A binder for this site on the Rho GDP-dissociation inhibitor from Debaryomycetaceae faces a mixed chemical problem. The surface combines nonpolar side chains on β-strands, backbone groups available for hydrogen bonding, several lysines, and a glycine-rich loop bearing a phenylalanine.

The target sequence is: MANSMKAARKTKEEIIADFENDLIRLESMTIKVDGHDEVLAFSRDMHPMPQRLHFILPEYSVYHLTIRYYVKQRPLKNLTYHQTVKKSGIVVDSRDLNMVQDARHGEYFEHTFIPGGVPGGAFLRSEYPAKSTIKENGEKIWSYKWTLEITKKVNKPTIGGFD

The starting design, a 66-residue minibinder, is: DDEDDEEEVEINLAAQRALLKKLEAMGPKFSKKEKLKKAKVDGVDVTDATDKDVDDFYNFLERVTQ

Computed backbone of the complex, before any changes:
Amino acid sequence: MANSMKAARKTKEEIIADFENDLIRLESMTIKVDGHDEVLAFSRDMHPMPQRLHFILPEYSVYHLTIRYYVKQRPLKNLTYHQTVKKSGIVVDSRDLNMVQDARHGEYFEHTFIPGGVPGGAFLRSEYPAKSTIKENGEKIWSYKWTLEITKKVNKPTIGGFD
Amino acid sequence: DDEDDEEEVEINLAAQRALLKKLEAMGPKFSKKEKLKKAKVDGVDVTDATDKDVDDFYNFLERVTQ
């Protein structure tokens, strides 16, 4: 029997639950692309809430990622941020970046990473699953998933995941 | 597990490096486009590709093979 069910819409609470664990909570993930005025932001309090975190960036662009996060139960030490974007055996992005040396619990932190580049070309313009991993002293403590879409250079950056 | 993800990235990067070596090993008698066609890379169809499309892919492979 063929199952043609559409995926059920997630509530805001279900969506934001994927962006938190017992140690750390993502408050926002923001991308700004050089040469473009658009500010692409996913945040826990945004309205409307997208069904998934989907950044749509033009090829050959330079982007600036900022994350804002809350440290929950205990202080965290020597945090690093690791980003992978890959599909079908092709890695289009792999970044290992410093984040913060000492983060007290019960506080918000914000970090803007050094600029990243979007590769390009007809063979690379596609949607890619992406994963962000936070490590403490080199040991993974949390990860969350999102999507990168690489589009033609003439397109403006946009945030997707809406109907 | 998450550590398996890191191994998968390393395997994929190694495969990308090997692909570039394979393309280079075909020698100077084949154009870049002909080499890429002969390699039969999944998801890469060179039939209607421009020279820029092919160059962009080679440049991508070179950046990941340092």
């Amino acid at each position: 029997m063929a199952n043609s069910m559409k995926a059920a819409r997630k509530t805001k609470e279900e969506i934001i639950a994927d962006f938190e664990n017992d140690l750390i909570r993502l408050e926002s993930m923001t991308i700004k692309v050089d040469g473009h005025d658009e500010v692409l932001a996913f945040s826990r309090d945004m309205h409307p809430m997208p069904q998934r975190l989907h950044f749509i960036l033009p090829e050959y662009s330079v982007y600036h990622l900022t994350i804002r996060y809350y440290v929950k139960q205990r202080p965290l030490k020597n945090l690093t941020y690791h980003q992978t974007v890959k599909k079908s055996g092709i890695v289009v992005d792999s970044r290992d970046l410093n984040m913060v040396q000492d983060a007290r619990h019960g506080e918000y932190f914000e970090h803007t990473f050094i600029p990243g580049g979007v590769p390009g070309g007809a063979f690379l313009r596609s949607e890619y699953p992406a994963k962000s991993t936070i490590k403490e002293n080199g040991e993974k403590i949390w990860s969350y998933k999102w999507t990168l879409e690489i589009t033609k250079k003439v397109n403006k950056p946009t945030i997707g995941g809406f109907d | 597990d998450d550590e398996d993800d890191e191994e998968e990235v390393e395997i994929n990067l190694a495969a990308q490096r090997a692909l570039l070596k394979k393309l280079e090993a075909m020698g100077p008698k084949f154009s870049k486009k002909e080499k890429l066609k002969k390699a039969k890379v999944d998801g890469v169809d060179v039939t209607d590709a421009t020279d820029k499309d092919v160059d962009d892919f080679y440049n991508f492979l070179e950046r990941v093979t340092q």

Helix 1 of the binder runs past target Val91 and pairs its acidic residues with target lysines. Helix 3 covers target Ile90 and Val92 and, together with a binder loop, gathers around target Phe123. Each variant is made from the template, meaning the best design so far, and residues belong to the binder unless marked as the target's. All structures and effects on binding described here come from computational prediction, not from experiment.

## Variant 1: Val44Ser

The predicted verdict on Val44Ser is neutral. In the binder loop, valine rests against target Phe123, whereas serine hydrogen-bonds to the backbone of target Ala122 and Arg125, and Val41 takes up contact with the ring. The exchanges may roughly cancel, and the template stays unchanged.

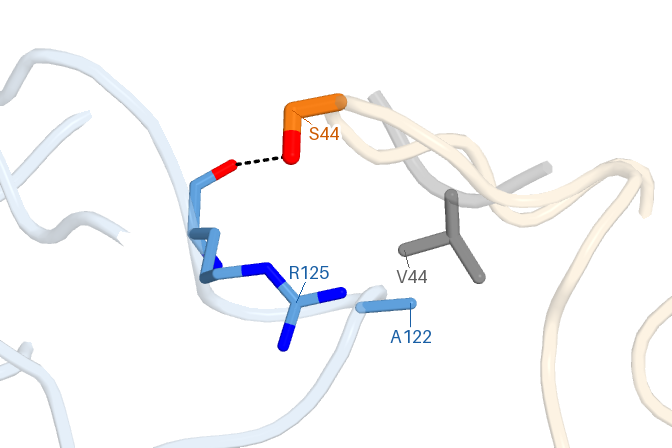
Val44Ser near target Ala122 and Arg125, with the old binder laid onto the new pose, the old side chain gray, the new one orange and target residues blue. The close-ups each come from a single predicted structure, whose polar contacts are dashed; the text goes by what most predictions agree on, which may be fewer bonds.

## Variant 2: Asp45Asn

Relative to the template, Asp45Asn is predicted to bind about the same. Both loop residues only graze target Phe123, so the charge seems to matter little. The replacement is not kept.

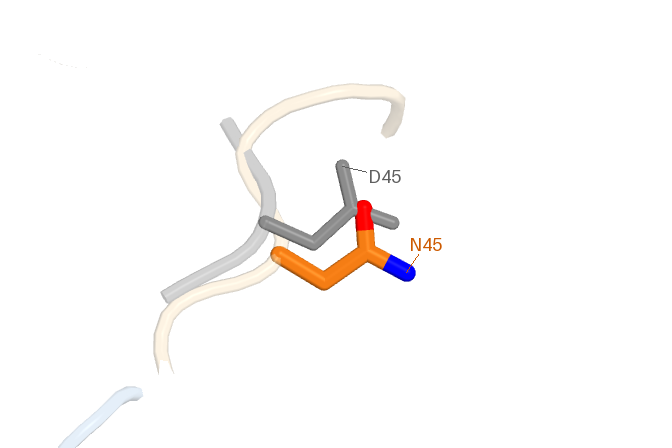
Asp45Asn, with no target residue near enough to be drawn.

## Variant 3: Asn12Ile

The Asn12Ile replacement is computed to be beneficial. Asparagine in helix 1 lies against target Gly89 and Val91, and isoleucine keeps both while adding target Ile90. A branched hydrocarbon plausibly suits this nonpolar stretch better than an amide, which is costly to strip of water. This variant becomes the template.

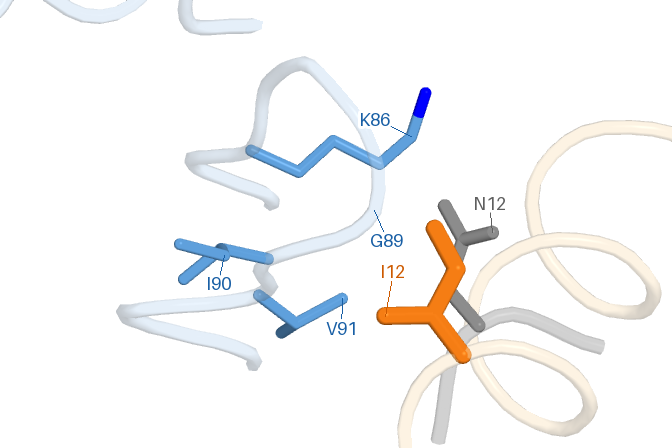
Asn12Ile beside target Lys86, Gly89, Ile90 and Val91.

## Variant 4: Asp53Phe

Asp53Phe registers a predicted loss. In the template, this helix 3 aspartate meets target Ala122 and Phe123, but phenylalanine retains only the latter. Val9 also leaves target Thr84, although Asp56 and Val64 gain contacts. The ring may be too bulky to sit well against the target loop, and Asp53 stays.

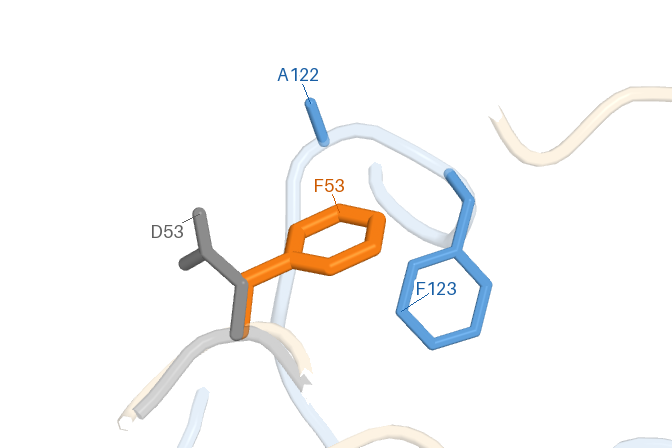
Asp53Phe near target Ala122 and Phe123, with the old binder laid onto the new pose.

## Variant 5: Phe57Tyr

Compared with the template, Phe57Tyr is expected to bind better. Either ring extends from helix 3 to lie against target Phe123, and the added hydroxyl shows no new hydrogen bond to the target, so the contacts do not explain the gain. Tyr57 is carried forward.

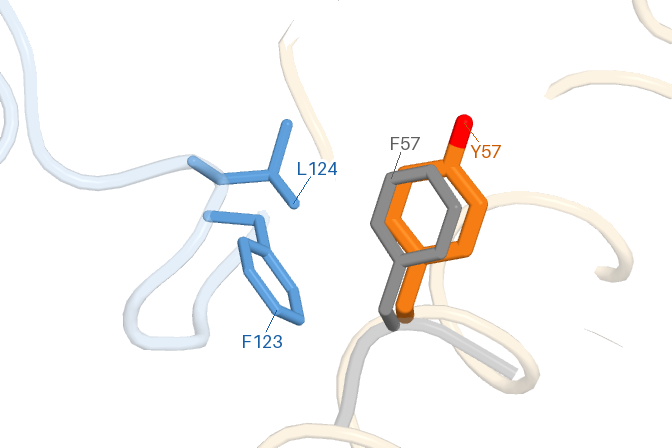
Phe57Tyr beside target Phe123 and Leu124.

## Variant 6: Ile12Tyr and Asp53Gln

Together, Ile12Tyr and Asp53Gln are predicted to be severely detrimental. The template sets Ile12 against target Gly89, Ile90 and Val91, and Asp53 against target Ala122, but the variant cannot be placed reliably at all. Tyrosine might crowd the strand, although either replacement could be responsible. Neither is kept.

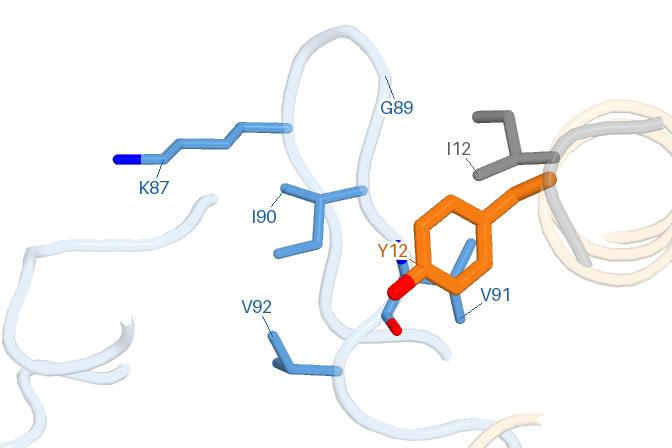
Ile12Tyr laid onto the earlier pose, near target Lys87, Gly89, Ile90, Val91 and Val92.

## Variant 7: Asp53Gln and Tyr57Ile

For Asp53Gln with Tyr57Ile, the computed verdict is a large loss. Glutamine only brushes target Ala122, where aspartate sits closely. Ile57 still reaches target Phe123, but Val44 and Ala49 lose that ring as Phe60 gains it. The pair seems to disturb the packing around the target loop, with neither effect isolated, and is discarded.

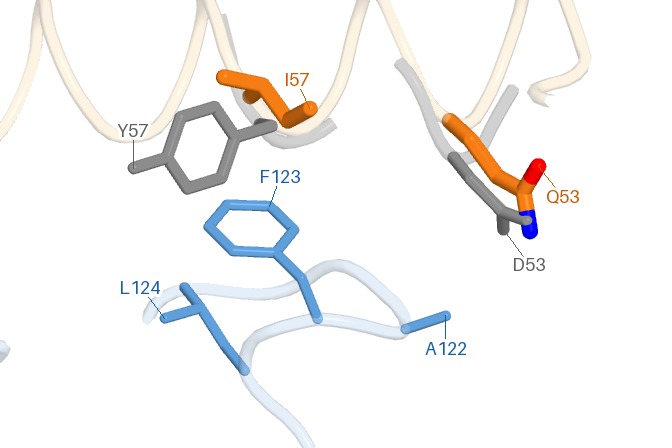
Tyr57Ile and Asp53Gln beside target Ala122, Phe123 and Leu124.

## Variant 8: Ile11Arg and Phe60Met

Against the template, Ile11Arg with Phe60Met is predicted to bind better. Position 11 in helix 1 makes no lasting target contact with either side chain. In helix 3, methionine keeps the phenylalanine's contacts with target Ile90, Val92 and Leu124 but gives up target Pro119. Elsewhere, Gln16 settles against target Val91, Lys52 meets target Tyr60, and Asp53 hydrogen-bonds to the backbone of target Ala122. A flexible methionine may let the helices seat more closely, but the credit cannot be divided. Both replacements enter the template.

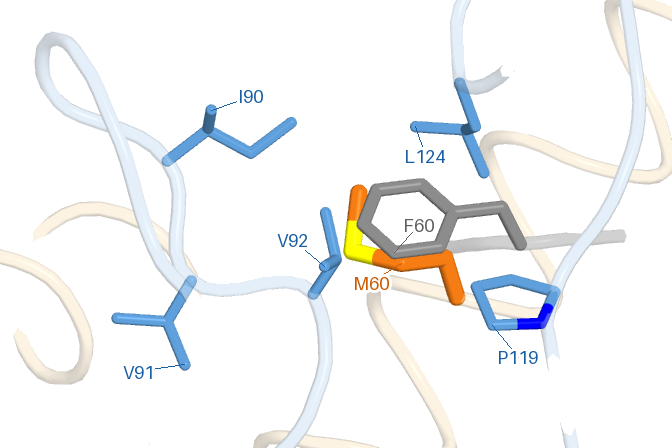
Phe60Met among target Ile90, Val91, Val92, Pro119 and Leu124.

## Variant 9: Asp2Leu and Arg63Val

The combination of Asp2Leu and Arg63Val is modelled as inconsequential. Early in helix 1, leucine forfeits a salt bridge to target Lys131 and a hydrogen bond to target Ser143. Late in helix 3, valine forfeits a hydrogen bond to the backbone of target Gly117. Such peripheral bonds may be worth little in competition with water. The template stands.

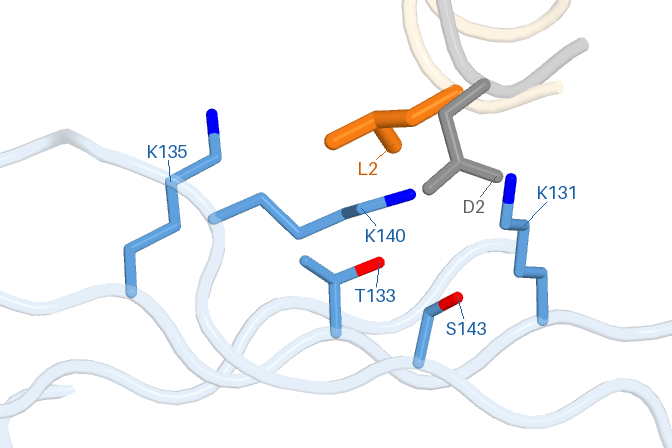
Asp2Leu near target Lys131, Lys135, Lys140 and Ser143.

## Variant 10: Ala49Leu

Ala49Leu brings a predicted loss. The loop alanine nestles against target Phe123, whereas leucine finds no stable contact. Nearby, Lys52 leaves target Tyr60, and Asp53 loses its packing with target Ala122 and Phe123. The larger side chain probably does not fit, and alanine is retained.

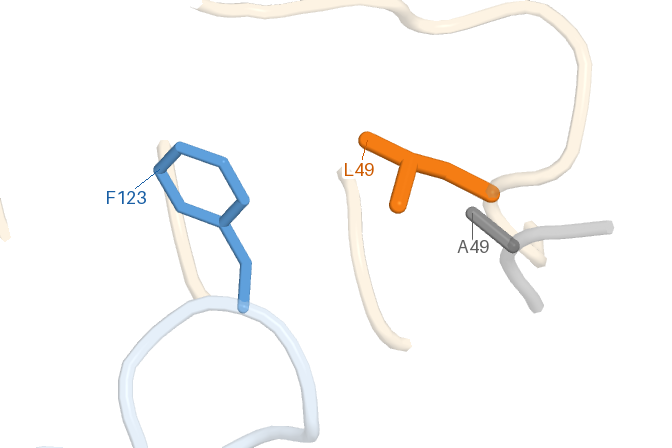
Ala49Leu near target Phe123.

## Variant 11: Leu13Lys and Met60His

Relative to the template, Leu13Lys with Met60His is expected to bind worse. Lys13 keeps the helix 1 contact with target Val91 and adds a hydrogen bond to target Ser94. His60 keeps methionine's partners, reaches target Pro119 and bonds to the backbone of target Val91, while Asp5 loses its salt bridge to target Lys131. The new bonds may not repay the cost of placing polar groups on a nonpolar patch. Both replacements are dropped.

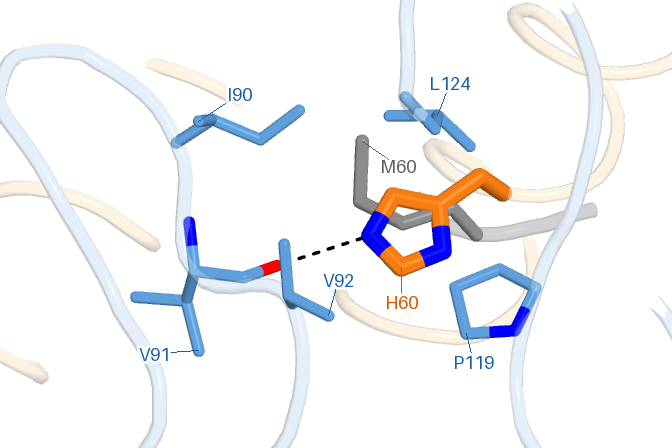
Met60His among target Ile90, Val91, Val92, Pro119 and Leu124.

## Variant 12: Glu8Arg and Val46Trp

Glu8Arg with Val46Trp is computed to be detrimental. In helix 1, a glutamate marginally in touch with target Lys86 gives way to a positive charge close to that lysine. In the loop, tryptophan engages target Phe123 more fully than valine, but Lys52, Asp53 and Tyr57 each lose some packing. Repulsion, crowding or both could be at work, and the pair is not kept.

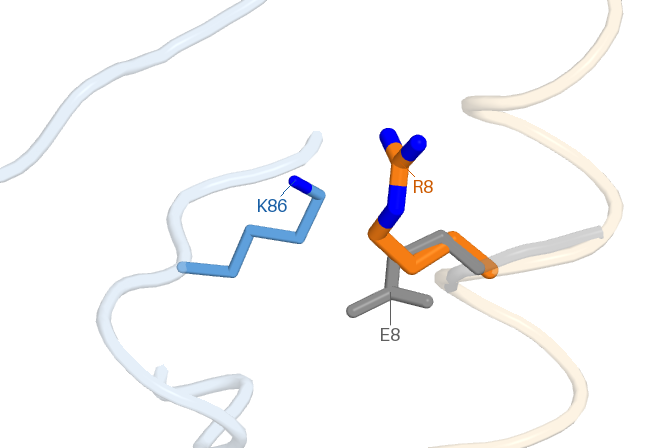
Glu8Arg beside target Lys86.

## Variant 13: Leu36Ala and Arg63Thr

The predicted verdict on Leu36Ala with Arg63Thr is a large loss. Threonine lacks arginine's bond to target Gly117. Leu36 in helix 2 only skims target Phe123, yet in the variant Ala36, Lys37 and Lys40 all meet that ring while Val44 leaves it. This suggests a rearrangement of helix 2 and the loop, though this variant alone cannot separate the two replacements. The template is unchanged.

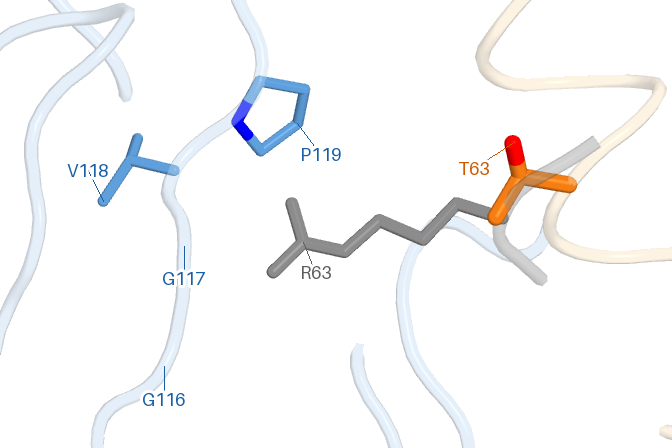
Arg63Thr near target Gly116, Gly117, Val118 and Pro119.

## Variant 14: Ala49Ser

Ala49Ser is predicted to bind about as well as the template. Serine preserves the contact with target Phe123, although Gln16 and Tyr57 shed some packing. Set beside the leucine result, this suggests that size matters more than polarity here. Alanine stays.

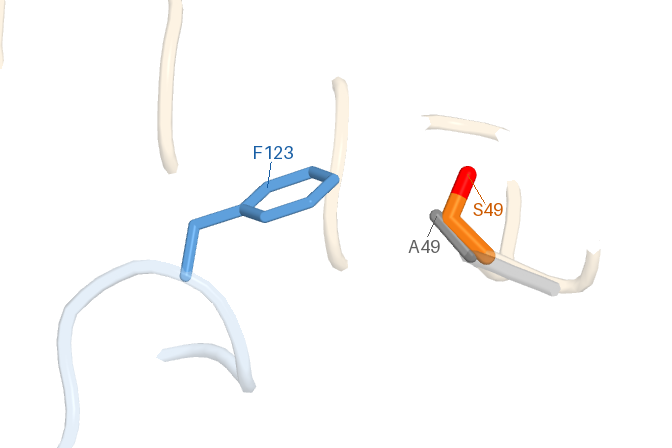
Ala49Ser beside target Phe123.

## Variant 15: Gln16Leu

Gln16Leu is modelled as strongly detrimental. The helix 1 glutamine lies against target Val91 and hydrogen-bonds to its backbone. Leucine cannot form that bond and scarcely reaches target Gly89 and Val91, while Ile12 and Tyr57 both lose target Ile90. The bond probably helps position the surrounding nonpolar contacts, and Gln16 is retained.

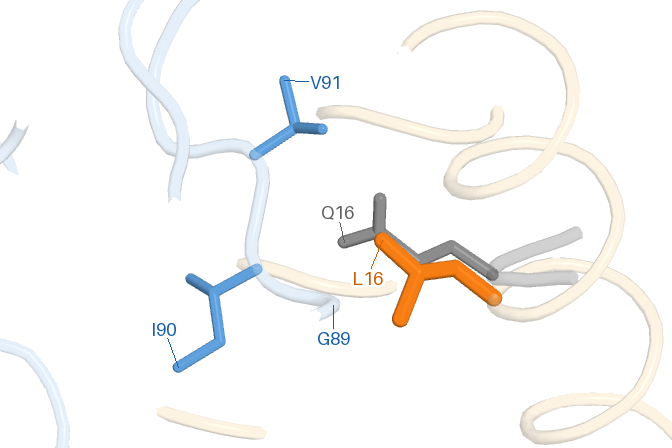
Gln16Leu near target Gly89, Ile90 and Val91.

## Variant 16: Asp2Trp

For Asp2Trp, the computed verdict is neutral. Tryptophan gives up aspartate's interactions with target Lys131, Lys140 and Ser143 for a glancing contact with the first. As with leucine, the position appears tolerant, and the template stands.

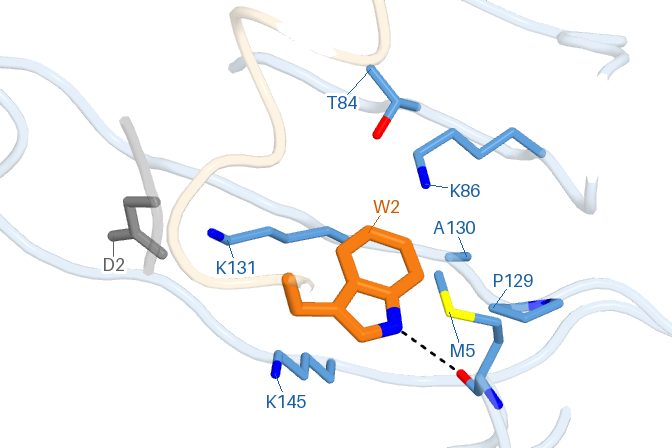
Asp2Trp with the old binder laid onto the new pose, near target residues including Thr84, Lys86, Lys131 and Lys145.

## Variant 17: Leu13Asn and Lys52Met

Compared with the template, Leu13Asn with Lys52Met is expected to bind far worse. Leu13 ordinarily rests on target Val91 and Lys52 on target Tyr60, but the variant yields no trustworthy placement. Both polar replacements at position 13 thus accompany predicted losses, which hints at a nonpolar preference, although neither is tested alone. The pair is discarded.

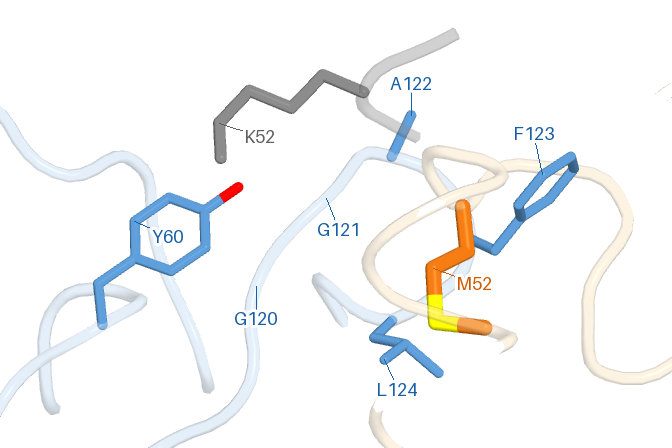
Lys52Met laid onto the earlier pose, near target Tyr60 and the target loop from Gly120 to Leu124.

## Variant 18: Arg63Glu

Arg63Glu is predicted to be inconsequential. Glutamate reverses the charge and loses the backbone hydrogen bond to target Gly117, which again appears dispensable. The replacement is not carried forward.

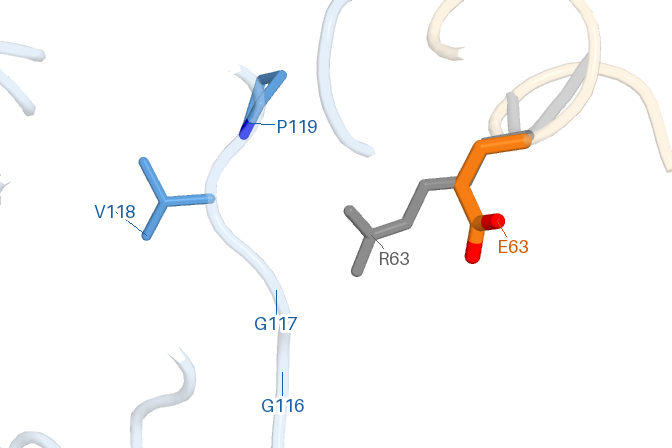
Arg63Glu near target Gly116, Gly117, Val118 and Pro119.

## Variant 19: Leu36Ala

Leu36Ala alone gives a large predicted loss. Leucine's faint contact with target Phe123 disappears, as does the packing of Gln16 on target Val91 and of Lys52 on target Tyr60. So slight a direct contact hardly explains the result, and leucine may instead support the binder's own fold. This replacement is enough to account for the outcome of variant 13, and Leu36 stays.

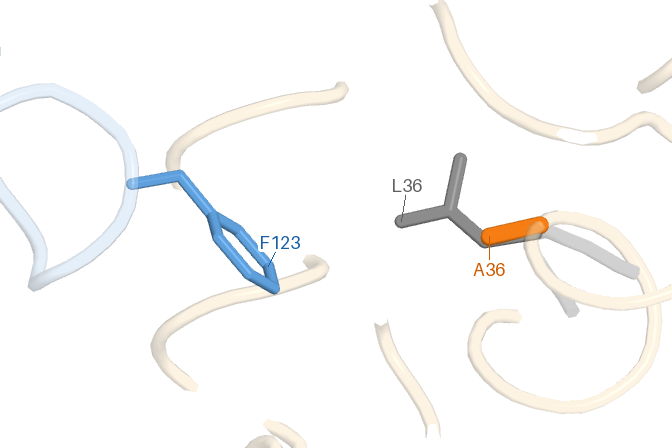
Leu36Ala near target Phe123.

## The resulting design

The best design overall is variant 8, which carries Ile11Arg, Asn12Ile, Phe57Tyr and Phe60Met and is predicted to bind far better than the start, with a confidently modelled interface.

Its sequence is: DDEDDEEEVERILAAQRALLKKLEAMGPKFSKKEKLKKAKVDGVDVTDATDKDVDDYYNMLERVTQ

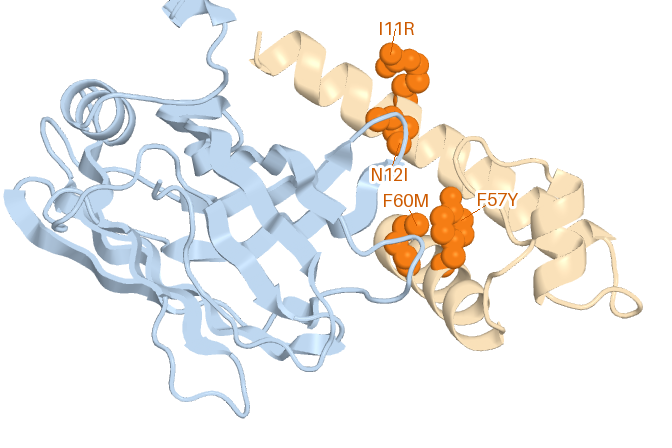
The whole final complex, with the target pale blue, the binder pale orange and side chains that differ from the start as orange spheres.

## What the site asks of a binder

The predictions favor nonpolar cover over target Ile90, Val91 and Val92, supplied by Ile12, Leu13 and Met60, with Gln16 hydrogen-bonding to the strand's backbone. Single replacements support the choices at positions 12 and 16, whereas the evidence at 13 and 60 comes only from pairs. Around target Ala122 and Phe123, they favor tyrosine at 57, aspartate at 53 and a small residue at 49, along with leucine at 36 despite its marginal contact.

Positions 2 and 63 tolerate quite different side chains, and 44 and 45 each accept the small polar replacement tried. The predictions disfavor bulk at 49 or 53, a shortened side chain at 36 and loss of the amide at 16. Less certainly, they also argue against polar residues at 13 and 60 and against a positive charge facing target Lys86.